The target is a MaoC family dehydratase from Chryseobacterium.

Target sequence: MIIINNFNEYRSLEGQMIGISAWHTIDQDQINRFADATLDNQWIHTDKERAEKDGPFKSTIAHGYLTLSLIPYLWKQIADVRNVKMEINYGIENLKFGDAVPVNSEVKLQAMVKSVINLRGTVKAVVEAKLLIKDHIKPAYTGDVVFLYHFKD

Starting nanobody, numbered sequentially along the chain: QVQLQQSGGGLVQAGGSLRLSCAASGRLKSLLIMGWFRQAPGKEREFVGGIVLPLNRTTYADSVRGRFTISRDDAKATVYLQMNSLKPEDTAVYYCATAKFVVAGDPFDNLDIWGQGTQVTVSS

All structures and outcomes here are predictions drawn from computed interfaces, not measurements.

## Round 1

The first changes are P54R/V102T/P107L. Binder P54 rests against target L13 and Q16, V102 pairs its backbone with target I20, and P107 grazes target M1 and I2. With these changes, the binder is predicted to bind more tightly, and it becomes the current lead.

R54 keeps proline's contacts, reaches target S12 and hydrogen-bonds to the backbone of target E14. T102 adds backbone pairing with target I18, while L107 stays peripheral. The new bonds may outweigh losses at binder K29, V52 and V103, though no single change can be credited.

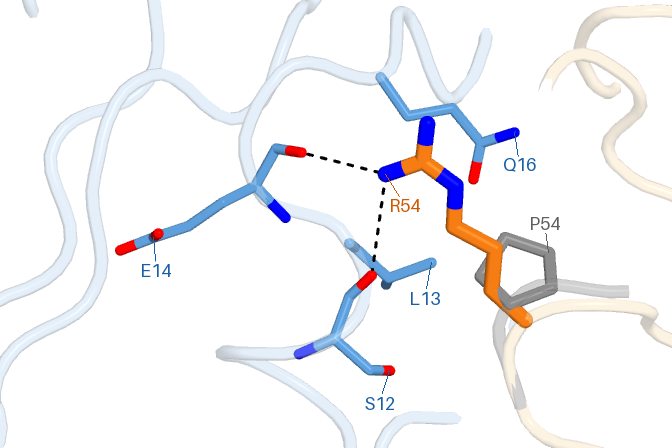
P54R near target S12, L13, E14 and Q16, with the old side chain gray, the new one orange and target residues blue. Dashes in these pictures mark polar contacts in a single prediction; the discussion ignores those that don't recur across predictions.

## Round 2

T102S/G105Q/L107Y alters CDR3, where the backbone of T102 pairs with target I18 and I20, that of G105 pairs with target M1, and L107 makes only glancing contact. Swapping these in is expected to leave a weaker binder, so the current lead stands.

S102 still bonds to both target residues, but reaches I18 through its side chain. Q105 loses the backbone bond, while Y107 gains packing and hydrogen bonds at the target's N-terminus. Disturbed backbone pairing may cost more than tyrosine adds.

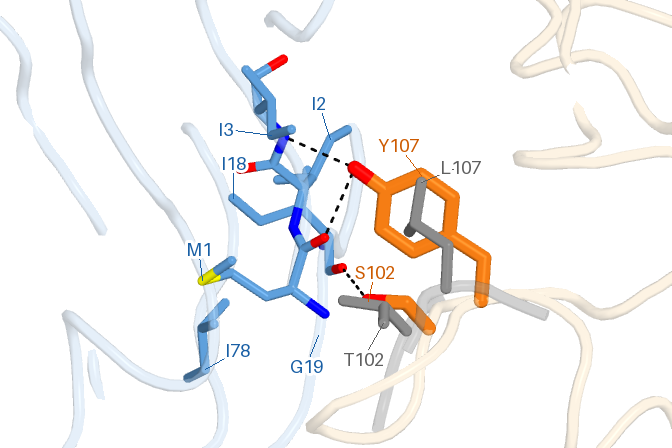
T102S/L107Y near target M1, I2, I3 and I18.

## Round 3

Next comes L55N/F101W/L107Y. L55 lies against target I2, E9 and L13, F101 covers target M17 through I20, and L107 is peripheral. With this set, predicted affinity falls sharply, and the changes are dropped.

The variant cannot be placed reliably, so its contacts are unknown. Polar asparagine may suit leucine's largely hydrophobic site poorly, and tryptophan may crowd the target strand.

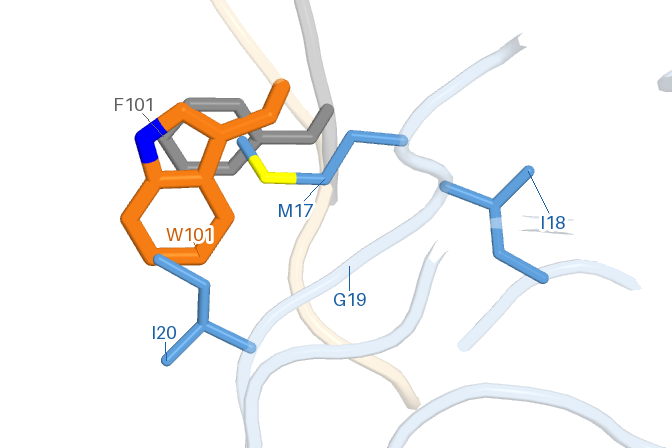
F101W overlaid on the current lead's pose, near target M17 through I20.

## Round 4

L32F/R54K/R57K replaces L32, which touches target Q16 and I18, and two arginines. R54 bonds to the target E14 backbone, while R57 bonds to the target I3 backbone and forms a salt bridge with target E9. The computed outcome is a greatly destabilized complex, and the set is discarded.

No dependable pose emerges. Lysine preserves charge but lacks arginine's broad hydrogen-bonding group, which may matter here, as may phenylalanine's bulk.

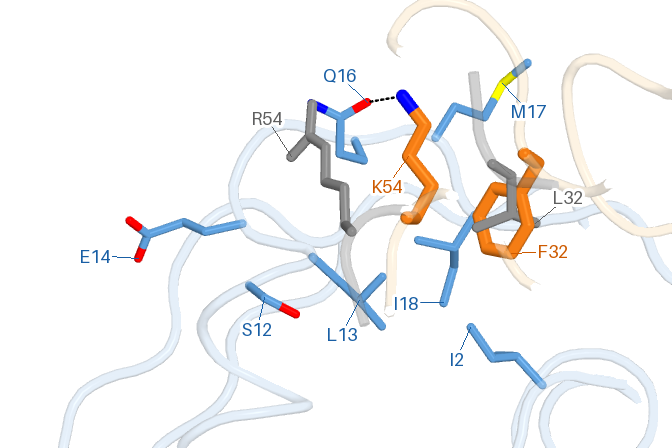
R54K/L32F near target S12, E14, Q16 and I18.

## Round 5

L32F/T102I/L107Y changes two binder residues that meet target I18, along with the peripheral L107. In the model, the combination hurts binding badly, and the current lead stays.

The binder's placement is uncertain. Larger side chains at 32 and 102 could crowd the target strand and disrupt backbone pairing.

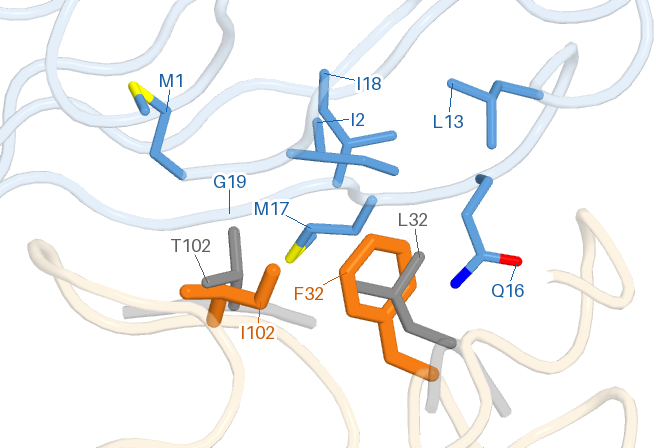
T102I/L32F near target I2, Q16, I18 and G19.

## Round 6

In R57Y/F101G/L107F, the outgoing residues respectively pair with target E9, cover target M17 through I20 and brush the target's N-terminus. The set greatly weakens predicted affinity and is not kept.

No contacts can be assigned with confidence. Tyrosine cannot form a salt bridge and glycine has no side chain to pack, so either could be responsible.

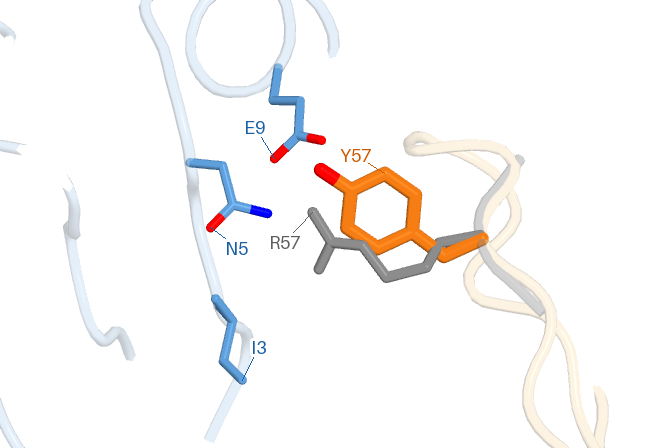
R57Y overlaid on the current lead's pose, near target I3, N5 and E9.

## Round 7

L32Q/G105L/L107Y alters the leucine against target Q16 and I18, the glycine bonded to target M1, and nearby L107. With these changes, the modelled binder holds the target far less tightly, so the current lead remains.

Without a reliable pose, the explanation is tentative: glutamine brings polarity to a partly hydrophobic contact, and leucine may restrict a loop shape that glycine allows.

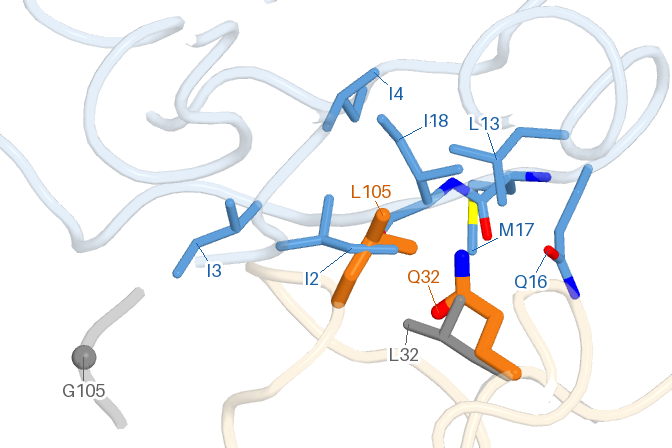
L32Q/G105L overlaid on the current lead's pose, near target I2, I3, Q16 and I18.

## Round 8

V52I/F101Y/F108Y makes three conservative changes. V52 grazes target I2, F101 covers target M17 through I20, and F108 has no lasting target contact. Swapping them in is predicted to give a stronger binder, which becomes the current lead.

I52 now packs against target I2, Y101 preserves the ring's contacts, and Y108 stays off the interface. Isoleucine's extra carbon may fill a small gap, although its effect is not isolated.

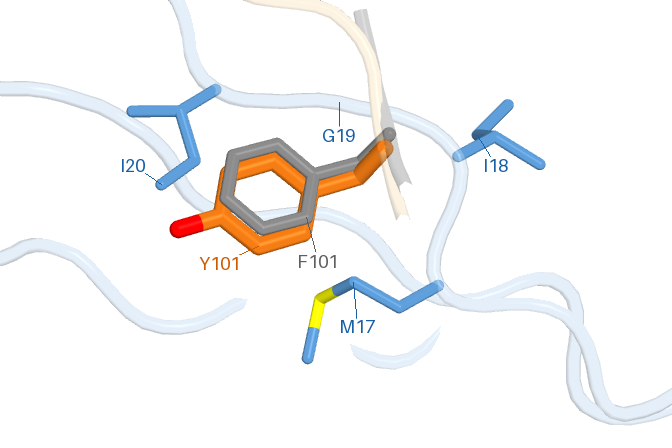
F101Y near target M17, I18, G19 and I20.

## Round 9

The next set is S30H/R54N/K100M. S30 and K100 skim the target around Q16, whereas R54 lies along target S12, L13 and Q16 and hydrogen-bonds to S12, E14 and Q16. Affinity is expected to decrease, and the current lead is retained.

N54 keeps only the bond to target Q16, H30 makes no steady contact, and M100 grazes target M17. Asparagine is probably too short to span arginine's site.

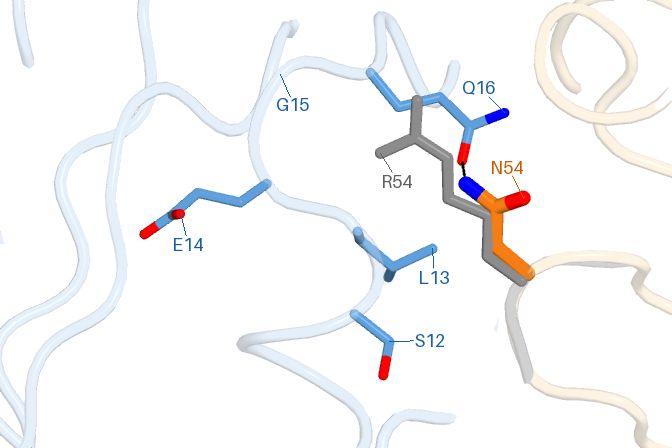
R54N near target S12 through Q16.

## Round 10

I33V/R54P/L107P restores both starting prolines and shortens I33, which has no steady target contact. R54 spans target S12 to Q16, and L107 brushes target M1. The predicted outcome is a less stable complex, so the set is dropped.

P54 touches target L13 and Q16 without arginine's hydrogen bonds, while V33 and P107 make little or no contact. Other contacts shift both ways, but the result suggests that R54 contributed in round 1.

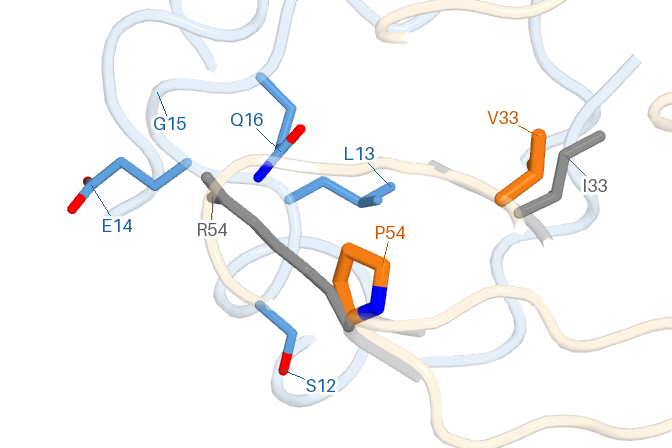
R54P/I33V with target S12 through Q16.

## Round 11

R54Y/L55R/V103P changes the arginine spanning target S12 to Q16, the leucine against target I2, E9 and L13, and a valine skimming target I20. These changes severely hurt modelled binding and are discarded.

The variant has no well-defined pose. Arginine at 55 may sacrifice hydrophobic packing despite nearby target E9, tyrosine may miss R54's bonds, and proline could distort CDR3.

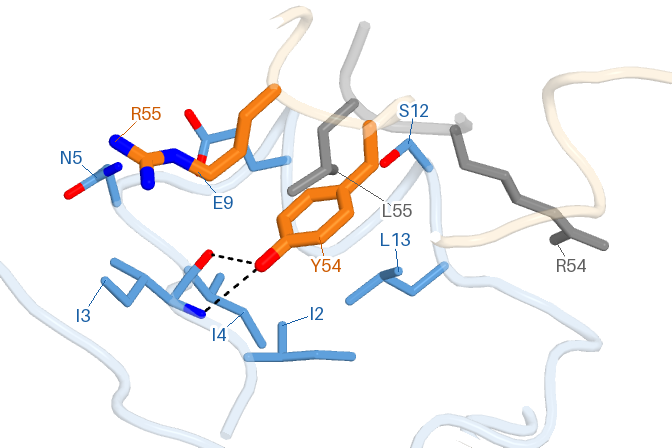
R54Y/L55R near target I2, E9, S12 and L13.

## Round 12

S30G/R54T/V103E replaces the same arginine, plus residues lightly touching target Q16 and I20. The set weakens predicted affinity, leaving the current lead in place.

T54 packs only against target Q16, G30 and E103 remain marginal, and binder G105 loses its bond to target M1. Loss of arginine's reach is again a likely cause.

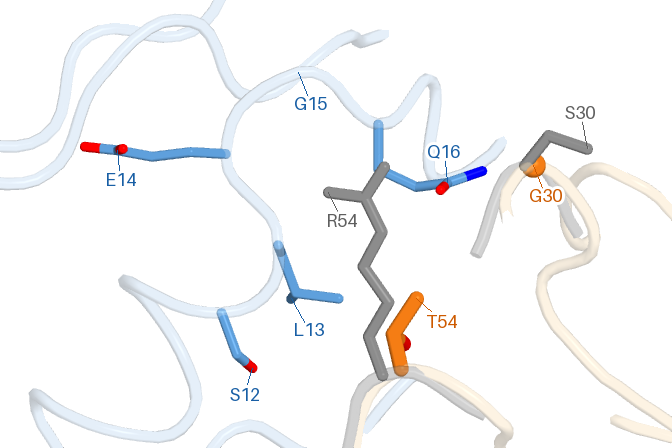
R54T/S30G near target S12 through Q16.

## Round 13

In L32M/R54S/T102A, the outgoing L32 and R54 both meet target Q16, while T102 pairs with target I18 and I20. With these changes, the binder is predicted to bind much less tightly, and none is kept.

No trustworthy pose shows why. Serine probably cannot reproduce arginine's bonds, and the other changes may loosen the fit around target I18.

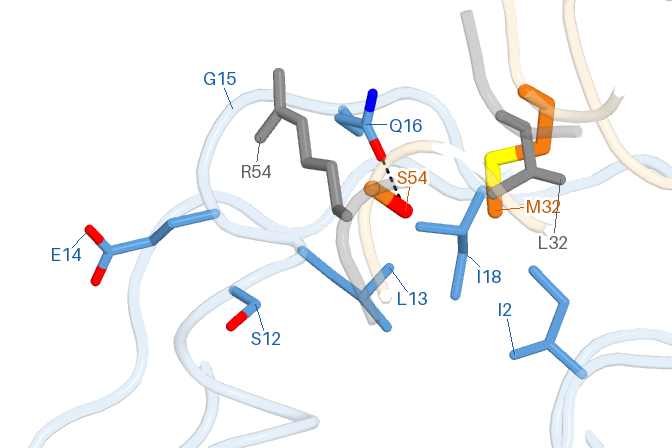
R54S/L32M near target S12, E14, Q16 and I18.

## Round 14

L28T/K100F/D106E acts at the margins: L28 and D106 lack steady target contacts, and K100 only brushes target Q16 and M17. Swapping these in is expected to yield a stronger binder, which becomes the current lead.

The new residues are just as peripheral. Elsewhere, binder S30 gains a backbone hydrogen bond to target Q16, L32 and T102 replace I52 and L55 against target I2, and G105 loses its bond to target M1. The loops may settle differently, but the contacts do not clearly explain the gain.

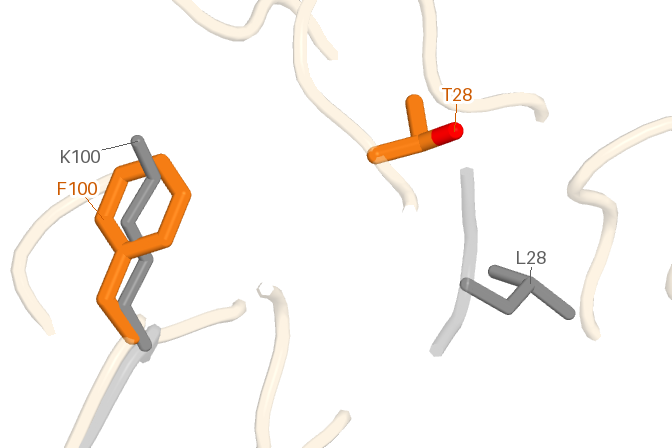
K100F/L28T, with no target residue close enough to draw.

## Round 15

L32M/G105S/L107E changes L32, now against target I2, Q16 and I18, and two residues grazing the target's N-terminus. Computed affinity drops steeply, so the current lead stands.

M32 keeps leucine's partners, S105 stays marginal, and E107 packs against target I2 and I3 and bonds to the I3 backbone. Binder R54 loses its packing with target S12. Placing a charge among hydrophobic side chains may be costly, though the contacts hardly account for so large a drop.

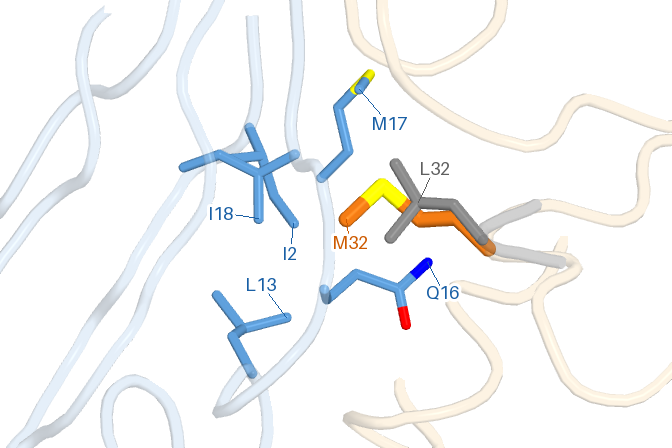
L32M near target I2, L13, Q16 and I18.

## Round 16

In L31Y/L32F/Y101W, the outgoing L31 skims target Q16, L32 meets target I2, Q16 and I18, and Y101 covers target M17, I18 and I20. The predicted outcome is a strongly destabilized complex, and the set is rejected.

F32 adds target L13, but W101 loses target I18 and Y31 makes no steady contact. Despite gains at the target's N-terminus, binder S30 and R54 lose their hydrogen bonds to target Q16. The larger rings may displace these neighbors.

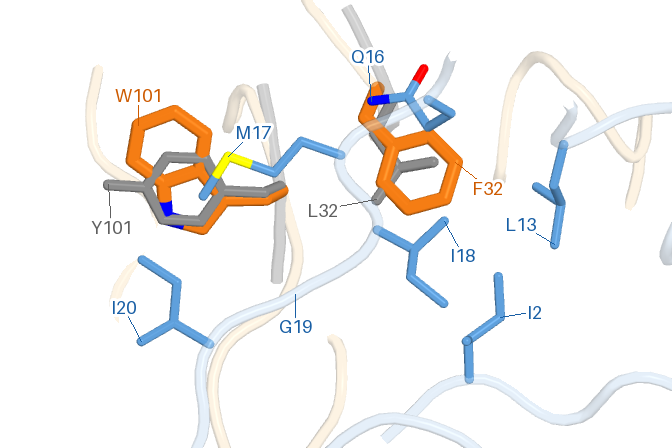
L32F/Y101W near target I2, L13, Q16, I18 and I20.

## What the target wants

The best design is the current lead from round 14, carrying the changes of rounds 1, 8 and 14. It is predicted to bind far better than the starting nanobody, with moderate confidence in its modelled interface.

Final sequence: QVQLQQSGGGLVQAGGSLRLSCAASGRTKSLLIMGWFRQAPGKEREFVGGIILRLNRTTYADSVRGRFTISRDDAKATVYLQMNSLKPEDTAVYYCATAFYTVAGELYDNLDIWGQGTQVTVSS

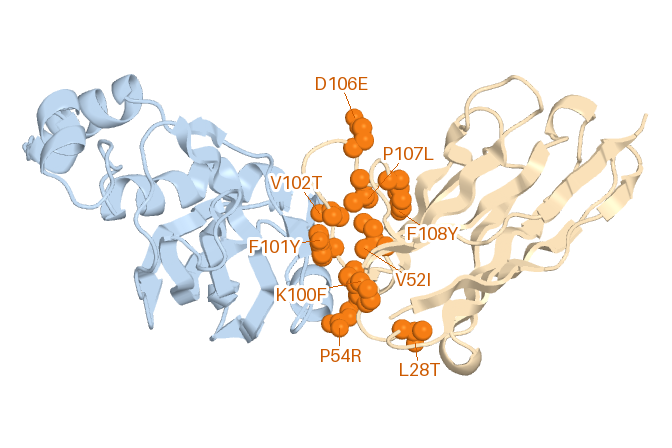
The final complex, with the target pale blue, the binder pale orange and side chains that differ from the start as orange spheres.

The predictions favor arginine at binder position 54, reaching target S12, E14 and Q16, and at 57, engaging target E9 and the I3 backbone. They favor leucine at 32 against target I2, Q16 and I18, leucine at 55 against target E9 and L13, and tyrosine or phenylalanine at 101 over target M17, I18 and I20. Binder T102 and A104 pair their backbones with the target strand at I18 and I20, so CDR3 should preserve that geometry.

The predictions disfavor replacing either arginine, even with lysine, and placing aromatic, polar or longer side chains at 32, polar ones at 55, tryptophan or glycine at 101, or larger residues at 105. Because every change is tried alongside others, these preferences remain inferences, and added contacts alone do not ensure better predicted binding.